The target was acyl-[acyl-carrier-protein]--UDP-N-acetylglucosamine O-acyltransferase.

Target sequence: MPTIHATAIIEPGAQLAEDARVGPFCWVGPKARLGAGTTLISHVTVTGRTTMGEGNTVWPNAVLGGDPQDLKFGGEDTELVIGDHNEIRESVTLHKGTANDRGQTRVGNHNLLMAYVHVAHDCRVGNHVVLANGVQMAGHVLVEDHVTVGGASAIHHFVTIGGHGFVGGMTRVTKDSPPFMTIEGNPAEVRRLNSVGLKRQGIGDDSRLHLRDAFRRLYSSRADSGGVGRTDAACDALEDAYPHDPHVQRLVTSVRNSASGQHGRYLETFRRDNAWTNPGK

Starting minibinder sequence: MTSEEFVIVMRELLKKADEIDPDDPDSFRKAKKAAQKIAKKNGLKLSDDDLDFLADDLVYDADIEDA

Predicted starting complex, target first:
Amino acid sequence: MPTIHATAIIEPGAQLAEDARVGPFCWVGPKARLGAGTTLISHVTVTGRTTMGEGNTVWPNAVLGGDPQDLKFGGEDTELVIGDHNEIRESVTLHKGTANDRGQTRVGNHNLLMAYVHVAHDCRVGNHVVLANGVQMAGHVLVEDHVTVGGASAIHHFVTIGGHGFVGGMTRVTKDSPPFMTIEGNPAEVRRLNSVGLKRQGIGDDSRLHLRDAFRRLYSSRADSGGVGRTDAACDALEDAYPHDPHVQRLVTSVRNSASGQHGRYLETFRRDNAWTNPGK
Amino acid sequence: MTSEEFVIVMRELLKKADEIDPDDPDSFRKAKKAAQKIAKKNGLKLSDDDLDFLADDLVYDADIEDA
Repeated sequence: MPTIHATAIIEPGAQLAEDARVGPFCWVGPKARLGAGTTLISHVTVTGRTTMGEGNTVWPNAVLGGDPQDLKFGGEDTELVIGDHNEIRESVTLHKGTANDRGQTRVGNHNLLMAYVHVAHDCRVGNHVVLANGVQMAGHVLVEDHVTVGGASAIHHFVTIGGHGFVGGMTRVTKDSPPFMTIEGNPAEVRRLNSVGLKRQGIGDDSRLHLRDAFRRLYSSRADSGGVGRTDAACDALEDAYPHDPHVQRLVTSVRNSASGQHGRYLETFRRDNAWTNPGK
Repeated sequence: MTSEEFVIVMRELLKKADEIDPDDPDSFRKAKKAAQKIAKKNGLKLSDDDLDFLADDLVYDADIEDA
């Protein structure tokens, strides 16, 4: 039997696993699905077609599965999917997807979403991600695994934040952020290799050394060959130097994708939410 | 500086991170001298800008390694 506080409202149709816990003043809508060991502490709203996996903990005043803030949203039956073992802190808002994308917003496993975080429609958050206090994600953002985003940072729509990356606090991210790097500022710029994070996450000594060279070639201001075409030349050199380092190859692929993207955003190239601004669909 | 030259020098230079006090006002000069010594030992001629980058990277790495 799930444990349900007397002041909670569970609408007919909601499905709760036997050891789910719903605290005081929660509202759980008819299309909600809560997995084993998931706890709604108090004052939590779960609305829309929202599925939560196992062992999640949701703090007061969080709203999960609200309607997209996209003006084109017409009430379509889209979803929010949340994986396992996430910590969703006070006043977090996670919105459903739109019919103009995959119909889904997704949060993976083992994530920490700190107070006042917003995850807009059609975002994908991976695993082992930390979104610090007040991080605001616009629609269609991809946050890959092992990313940390510092507090009060704002992420433009269709941005990819590459895996193992670190975004500093109060950073406005308008273009894709490469994996393995520290990003900071307004405008956001690559500052350094995320050496501490990479070591903690088990990236080997040789790969970290190769990625230091990648930072030097791609982003160091001391390079004499700067200017137009630097990115292409650096990527070619890195492929030639490190053809068997999968982390370097991942970085090069990400950098090339971002460069080919719309305003430095690779995912925006595949945008389908505005037919008159994207006639090729 | 080629990627091969970078790897040769930086791999050895990183072994010296424990010897660098990032708060020492001479830390950059000491790191640069270490980078130049390693380059010479390996028969490499690196530009002053290359040596500056290697030294900067070592000093920042020493600060991180204190964690």

All structures and binding effects described here were predicted by computation, and none was measured.

The first mutant of the binder, V7N/Q36R/D49K/F53E, was predicted to destabilize the complex. In the binder's third helix, F53 had rested against target F215, R216 and S220. Glutamate formed a salt bridge with R216 and reached target R222, but let go of the other two. Binder N7 gained a hydrogen bond to target Y242, and binder K49 one to the backbone of R222, while position 36 stayed out of the interface. The new polar links may not have repaid the loss of the ring, and the starting design remained the parent.

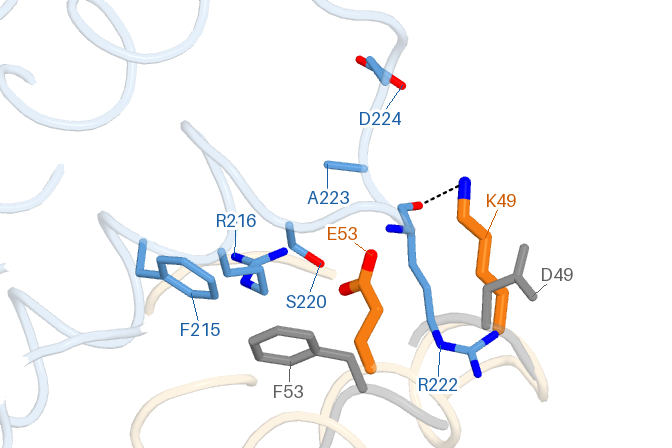
F53E and D49K near target F215, R216, S220 and R222, with old side chains gray, new ones orange and target residues blue. Here and below, any dashes link polar atoms that lie close in one sampled model; the text counts only contacts that most of the models share.

F53I/Y60W was less likely to bind, by the model. Isoleucine kept target R216 but exchanged F215 and S220 for R222. Further along the third helix, tryptophan lay against target R192 as tyrosine had, so the larger ring found no new partner. The cost could not be assigned to either edit, and the pair was dropped.

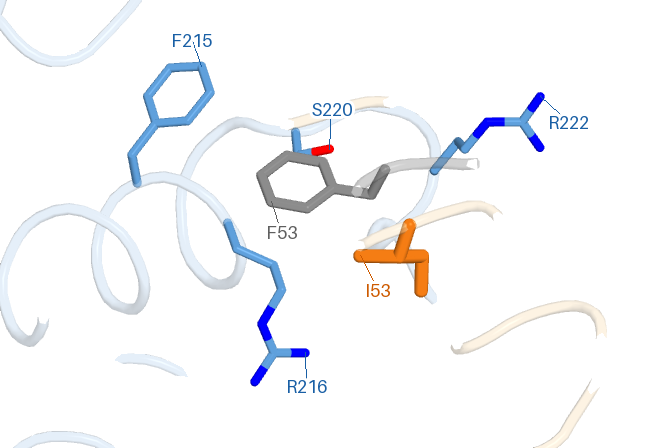
F53I beside target F215, R216, S220 and R222.

T2I/F53A/D56A/Y60F was expected to hurt binding badly. The mutant could not be placed reliably on the target, so its contacts were unknown. In the parent, T2 only grazed target R216 and R217, and D56 had no lasting partner. Removing the ring at 53 was a plausible cause, although the lost negative charge at 56 or hydroxyl at 60 could have contributed.

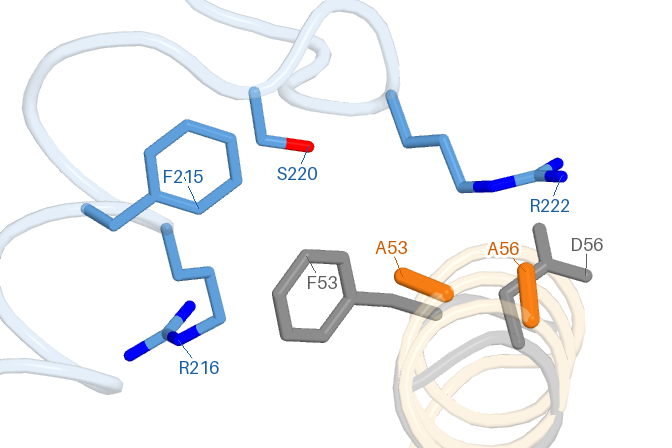
F53A and D56A, overlaid on the parent's pose, near target F215, R216, S220 and R222.

S3D/D61F was predicted to destabilize the complex severely, and it yielded no trustworthy pose. In the parent's first helix, S3 had hydrogen-bonded to target D213 and R217, while D61 in the third helix had paired with target R212. Aspartate at 3 probably put like charges together near D213, and phenylalanine at 61 could not form a salt bridge.

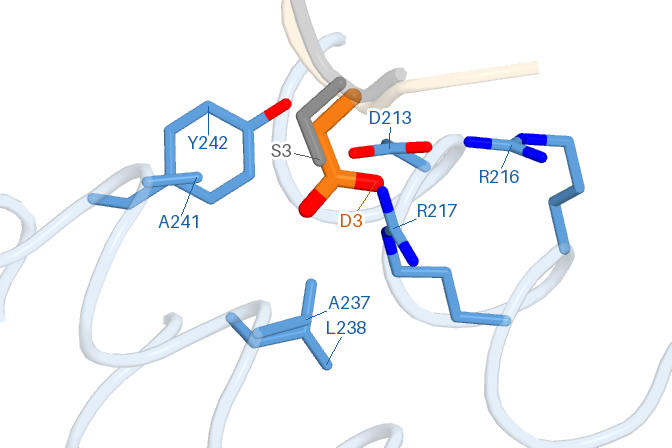
S3D, overlaid on the parent's pose, near target D213, R217 and Y242.

By the model, F6A/D49Q/F53Y/I64V was far less likely to bind. The binder's F6 had lain across target R212, D213 and R216, whereas alanine merely brushed the last two. Valine at 64 likewise kept only a light touch on target V196, tyrosine at 53 lost target F215, and glutamine at 49 found no steady partner. Together these changes suggested that even a highly charged surface needs nonpolar bulk against the carbon portions of its side chains.

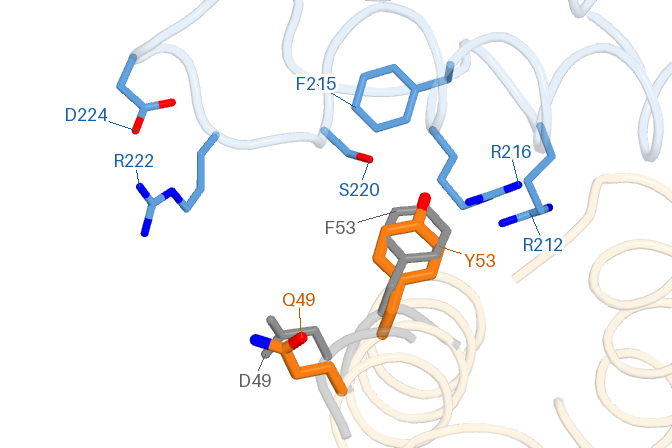
F53Y and D49Q with target F215, R216, S220 and R222.

D52E/F53H was expected to hurt binding. Binder E52 gained a salt bridge with target R222, and binder Y60 a hydrogen bond to target R192. Histidine at 53 stayed against target R216 and hydrogen-bonded to S220, but lost F215. Again, added polar links apparently failed to make up for a less hydrophobic residue at 53.

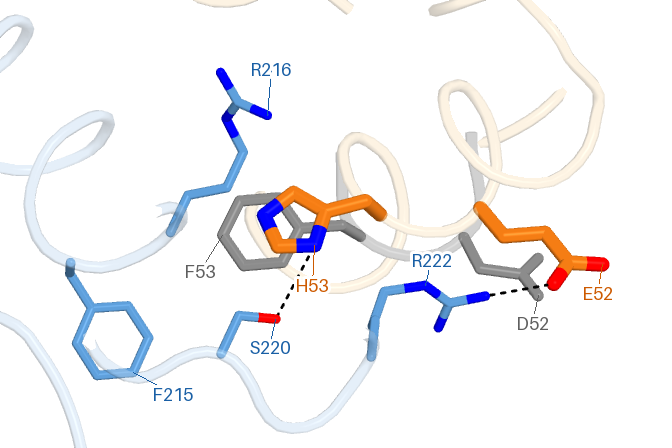
F53H and D52E beside target F215, R216, S220 and R222.

For V7L/F53Q, the prediction was a less stable complex. Leucine added target H210 to valine's partners, L209 and Y242, but glutamine retained only target R216. Elsewhere, binder S3 slipped away from Y242 and binder I64 from target V196. These scattered losses may have outweighed the local gain.

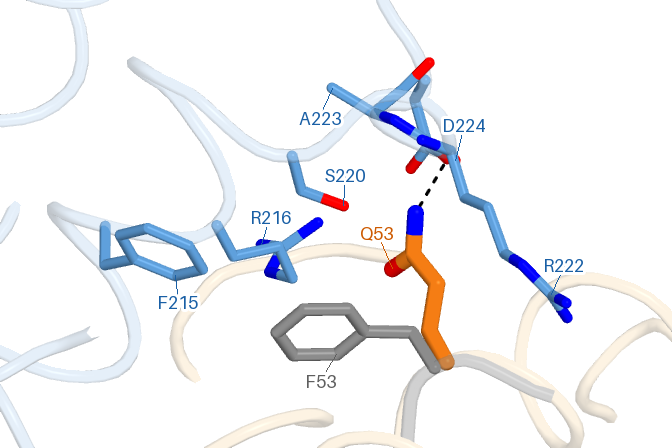
F53Q near target F215, R216, S220 and R222.

D56P/Y60I was predicted to destabilize the complex greatly, and no dependable binding arrangement emerged. Although the parent's D56 had no steady target contact, it lay within the third helix, which proline could have distorted because it lacks a backbone amide hydrogen. Isoleucine also removed the ring that had leaned on target R192. The starting design was still the parent.

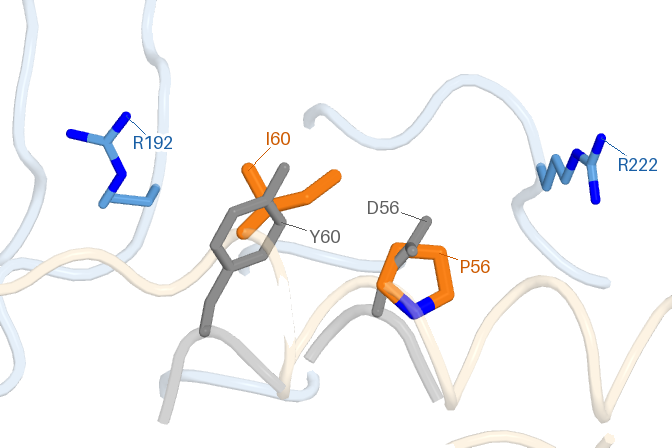
Y60I and D56P with target R192 and R222.

D57N/Y60W/D61E/I64D was predicted to stabilize the complex and became the parent. Asparagine at 57 replaced a salt bridge to target R212 with a hydrogen bond. Glutamate at 61, one methylene longer than aspartate, kept its bridge to R212 while adding another to target K199 and a hydrogen bond to target S195. Binder W60 now spanned target R192 and F215, and binder D64 paired with R192 without leaving target V196. A better match between acidic and basic groups was a likely explanation, though no edit was tested alone.

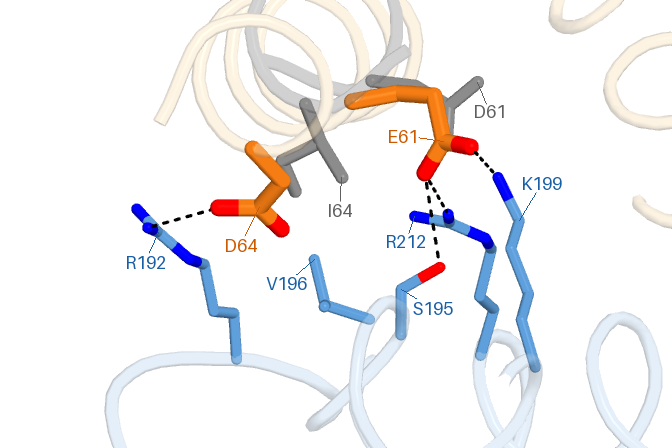
D61E and I64D among target R192, S195, V196, K199 and R212.

On this parent, F53I/D66Q was more likely to bind, by the model, and both edits were carried forward. Isoleucine again traded target F215 and S220 for R222, and position 66 had no steady partner before or after. Binder N57 also settled against target R212, and binder D63 gained a salt bridge with target R192. F53I had earlier been part of a losing pair. Perhaps the ring was now dispensable because binder W60 covered F215, which it had not done in that pair, but the glutamine could also have mattered.

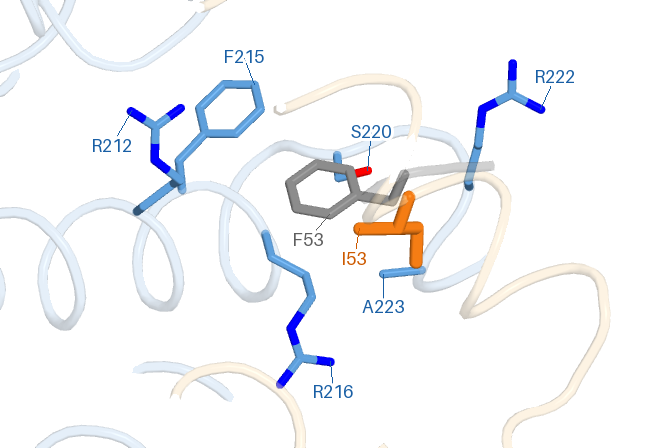
F53I with target R212, F215, R216, S220 and R222.

F6D/D52Q was expected to hurt binding severely, and the model could not settle on a pose. Aspartate replaced the binder's F6 ring with a negative charge next to target D213. Glutamine removed the charge with which binder D52 had by now formed a salt bridge to target R222. Either could have been costly, and the result echoed the earlier mutant containing F6A.

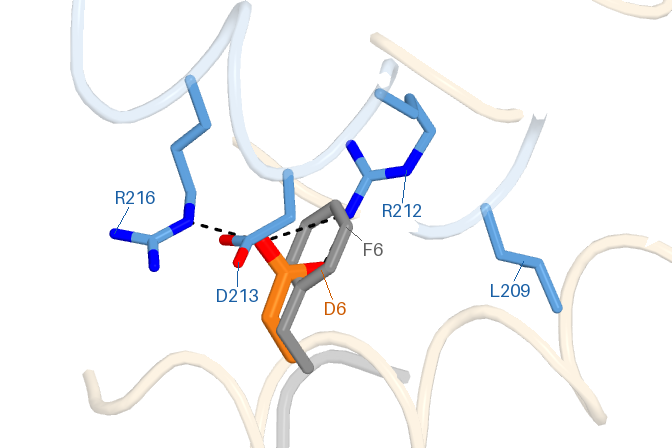
F6D beside target L209, R212, D213 and R216.

R11E/F28Y/D52K/E61Y left the binder far less likely to bind, by the model, and without a credible pose. The charge reversals struck the parent's salt bridges from R11 to target D206 and from D52 to target R222, probably turning attraction into repulsion. Tyrosine at 61 removed the acid shared by target K199 and R212. Any effect of the added hydroxyl at 28, in the binder's second helix, could not be separated from these.

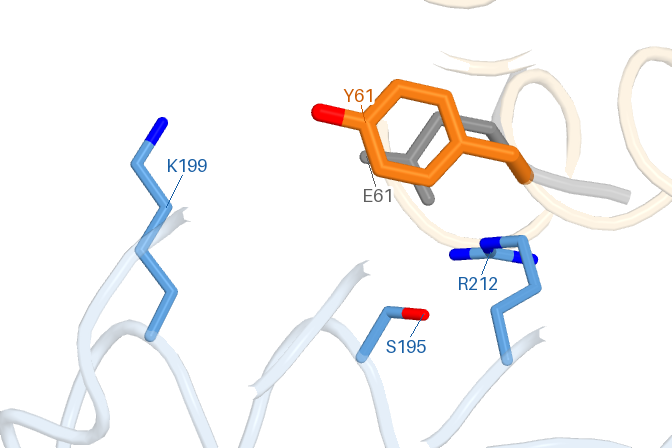
E61Y near target S195, K199 and R212.

F28H/D63E was expected to help binding, and this mutant became the parent. Histidine only skimmed target R222, on which phenylalanine had rested, while glutamate preserved the salt bridge to target R192. The contacts did not explain the gain.

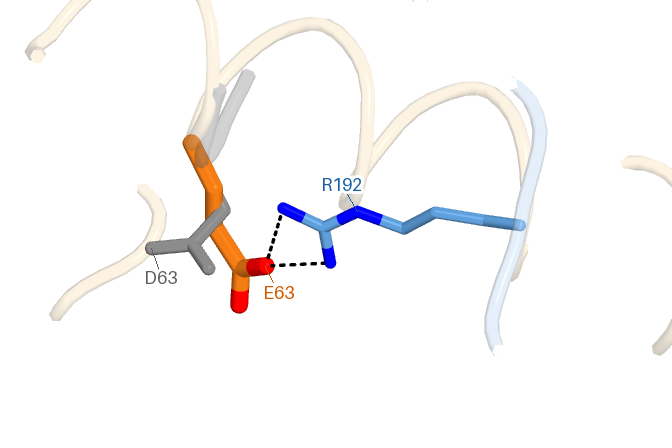
D63E beside target R192.

I53Q/W60Y was predicted to destabilize the complex greatly and was not kept. Glutamine still met target R216 and R222, and tyrosine still met target R192 and F215. The hydrogen bond between binder N57 and target R212 shifted to a backbone one, and binder D64 gained hydrogen bonds to the backbone of target S195 and V196. These changes hardly accounted for so large a loss, though the new side chains may have buried less nonpolar surface.

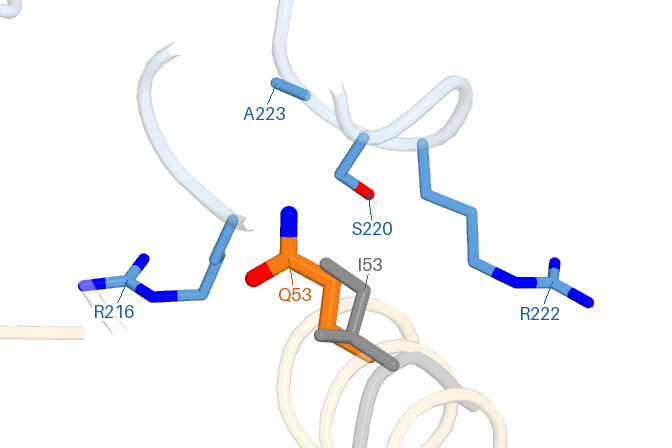
I53Q near target R216, S220 and R222.

The best design therefore carried F28H/F53I/D57N/Y60W/D61E/D63E/I64D/D66Q. It had a confidently modelled interface and was predicted to be far more likely to bind than the starting design.

Final sequence: MTSEEFVIVMRELLKKADEIDPDDPDSHRKAKKAAQKIAKKNGLKLSDDDLDILADNLVWEAEDEQA

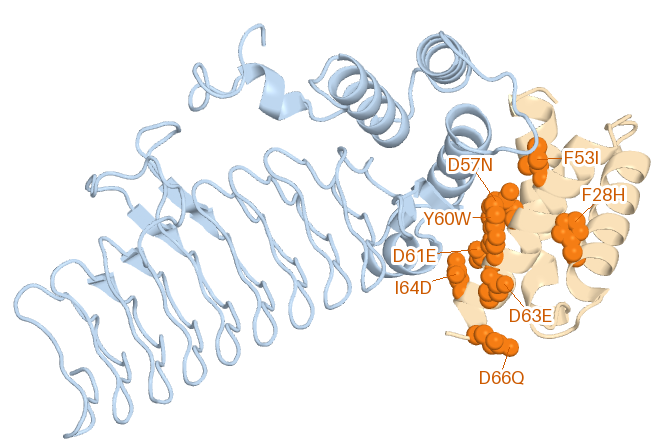
The whole final complex, with the target pale blue, the binder pale orange and side chains that differ from the start as orange spheres.

For this target, the predictions favored a binder that combined acidic side chains with hydrophobic packing against a largely basic surface. In the binder's first helix, this meant an aromatic F6 over target R212, D213 and R216, with nonpolar M10 and L14 also against R212. A small, neutral S3 bonded to target D213 and R217, and a positive R11 faced target D206. In the third helix, the favored arrangement set acids at 52 and 56 toward target R222, at 63 and 64 toward R192, and at 61 and 65 toward K199, with binder E61 and N57 also holding R212. Among these sat a hydrophobic I53 against target R216 and R222, and a broad W60 ring across target R192 and F215.

Because edits always came in groups, the preferences at single positions remained inferences. The predictions disfavored mutants that removed the ring at 6, made 53 small or polar, placed an acid at 3, replaced the acid at 61 with an aromatic residue, reversed paired charges or put proline in the third helix.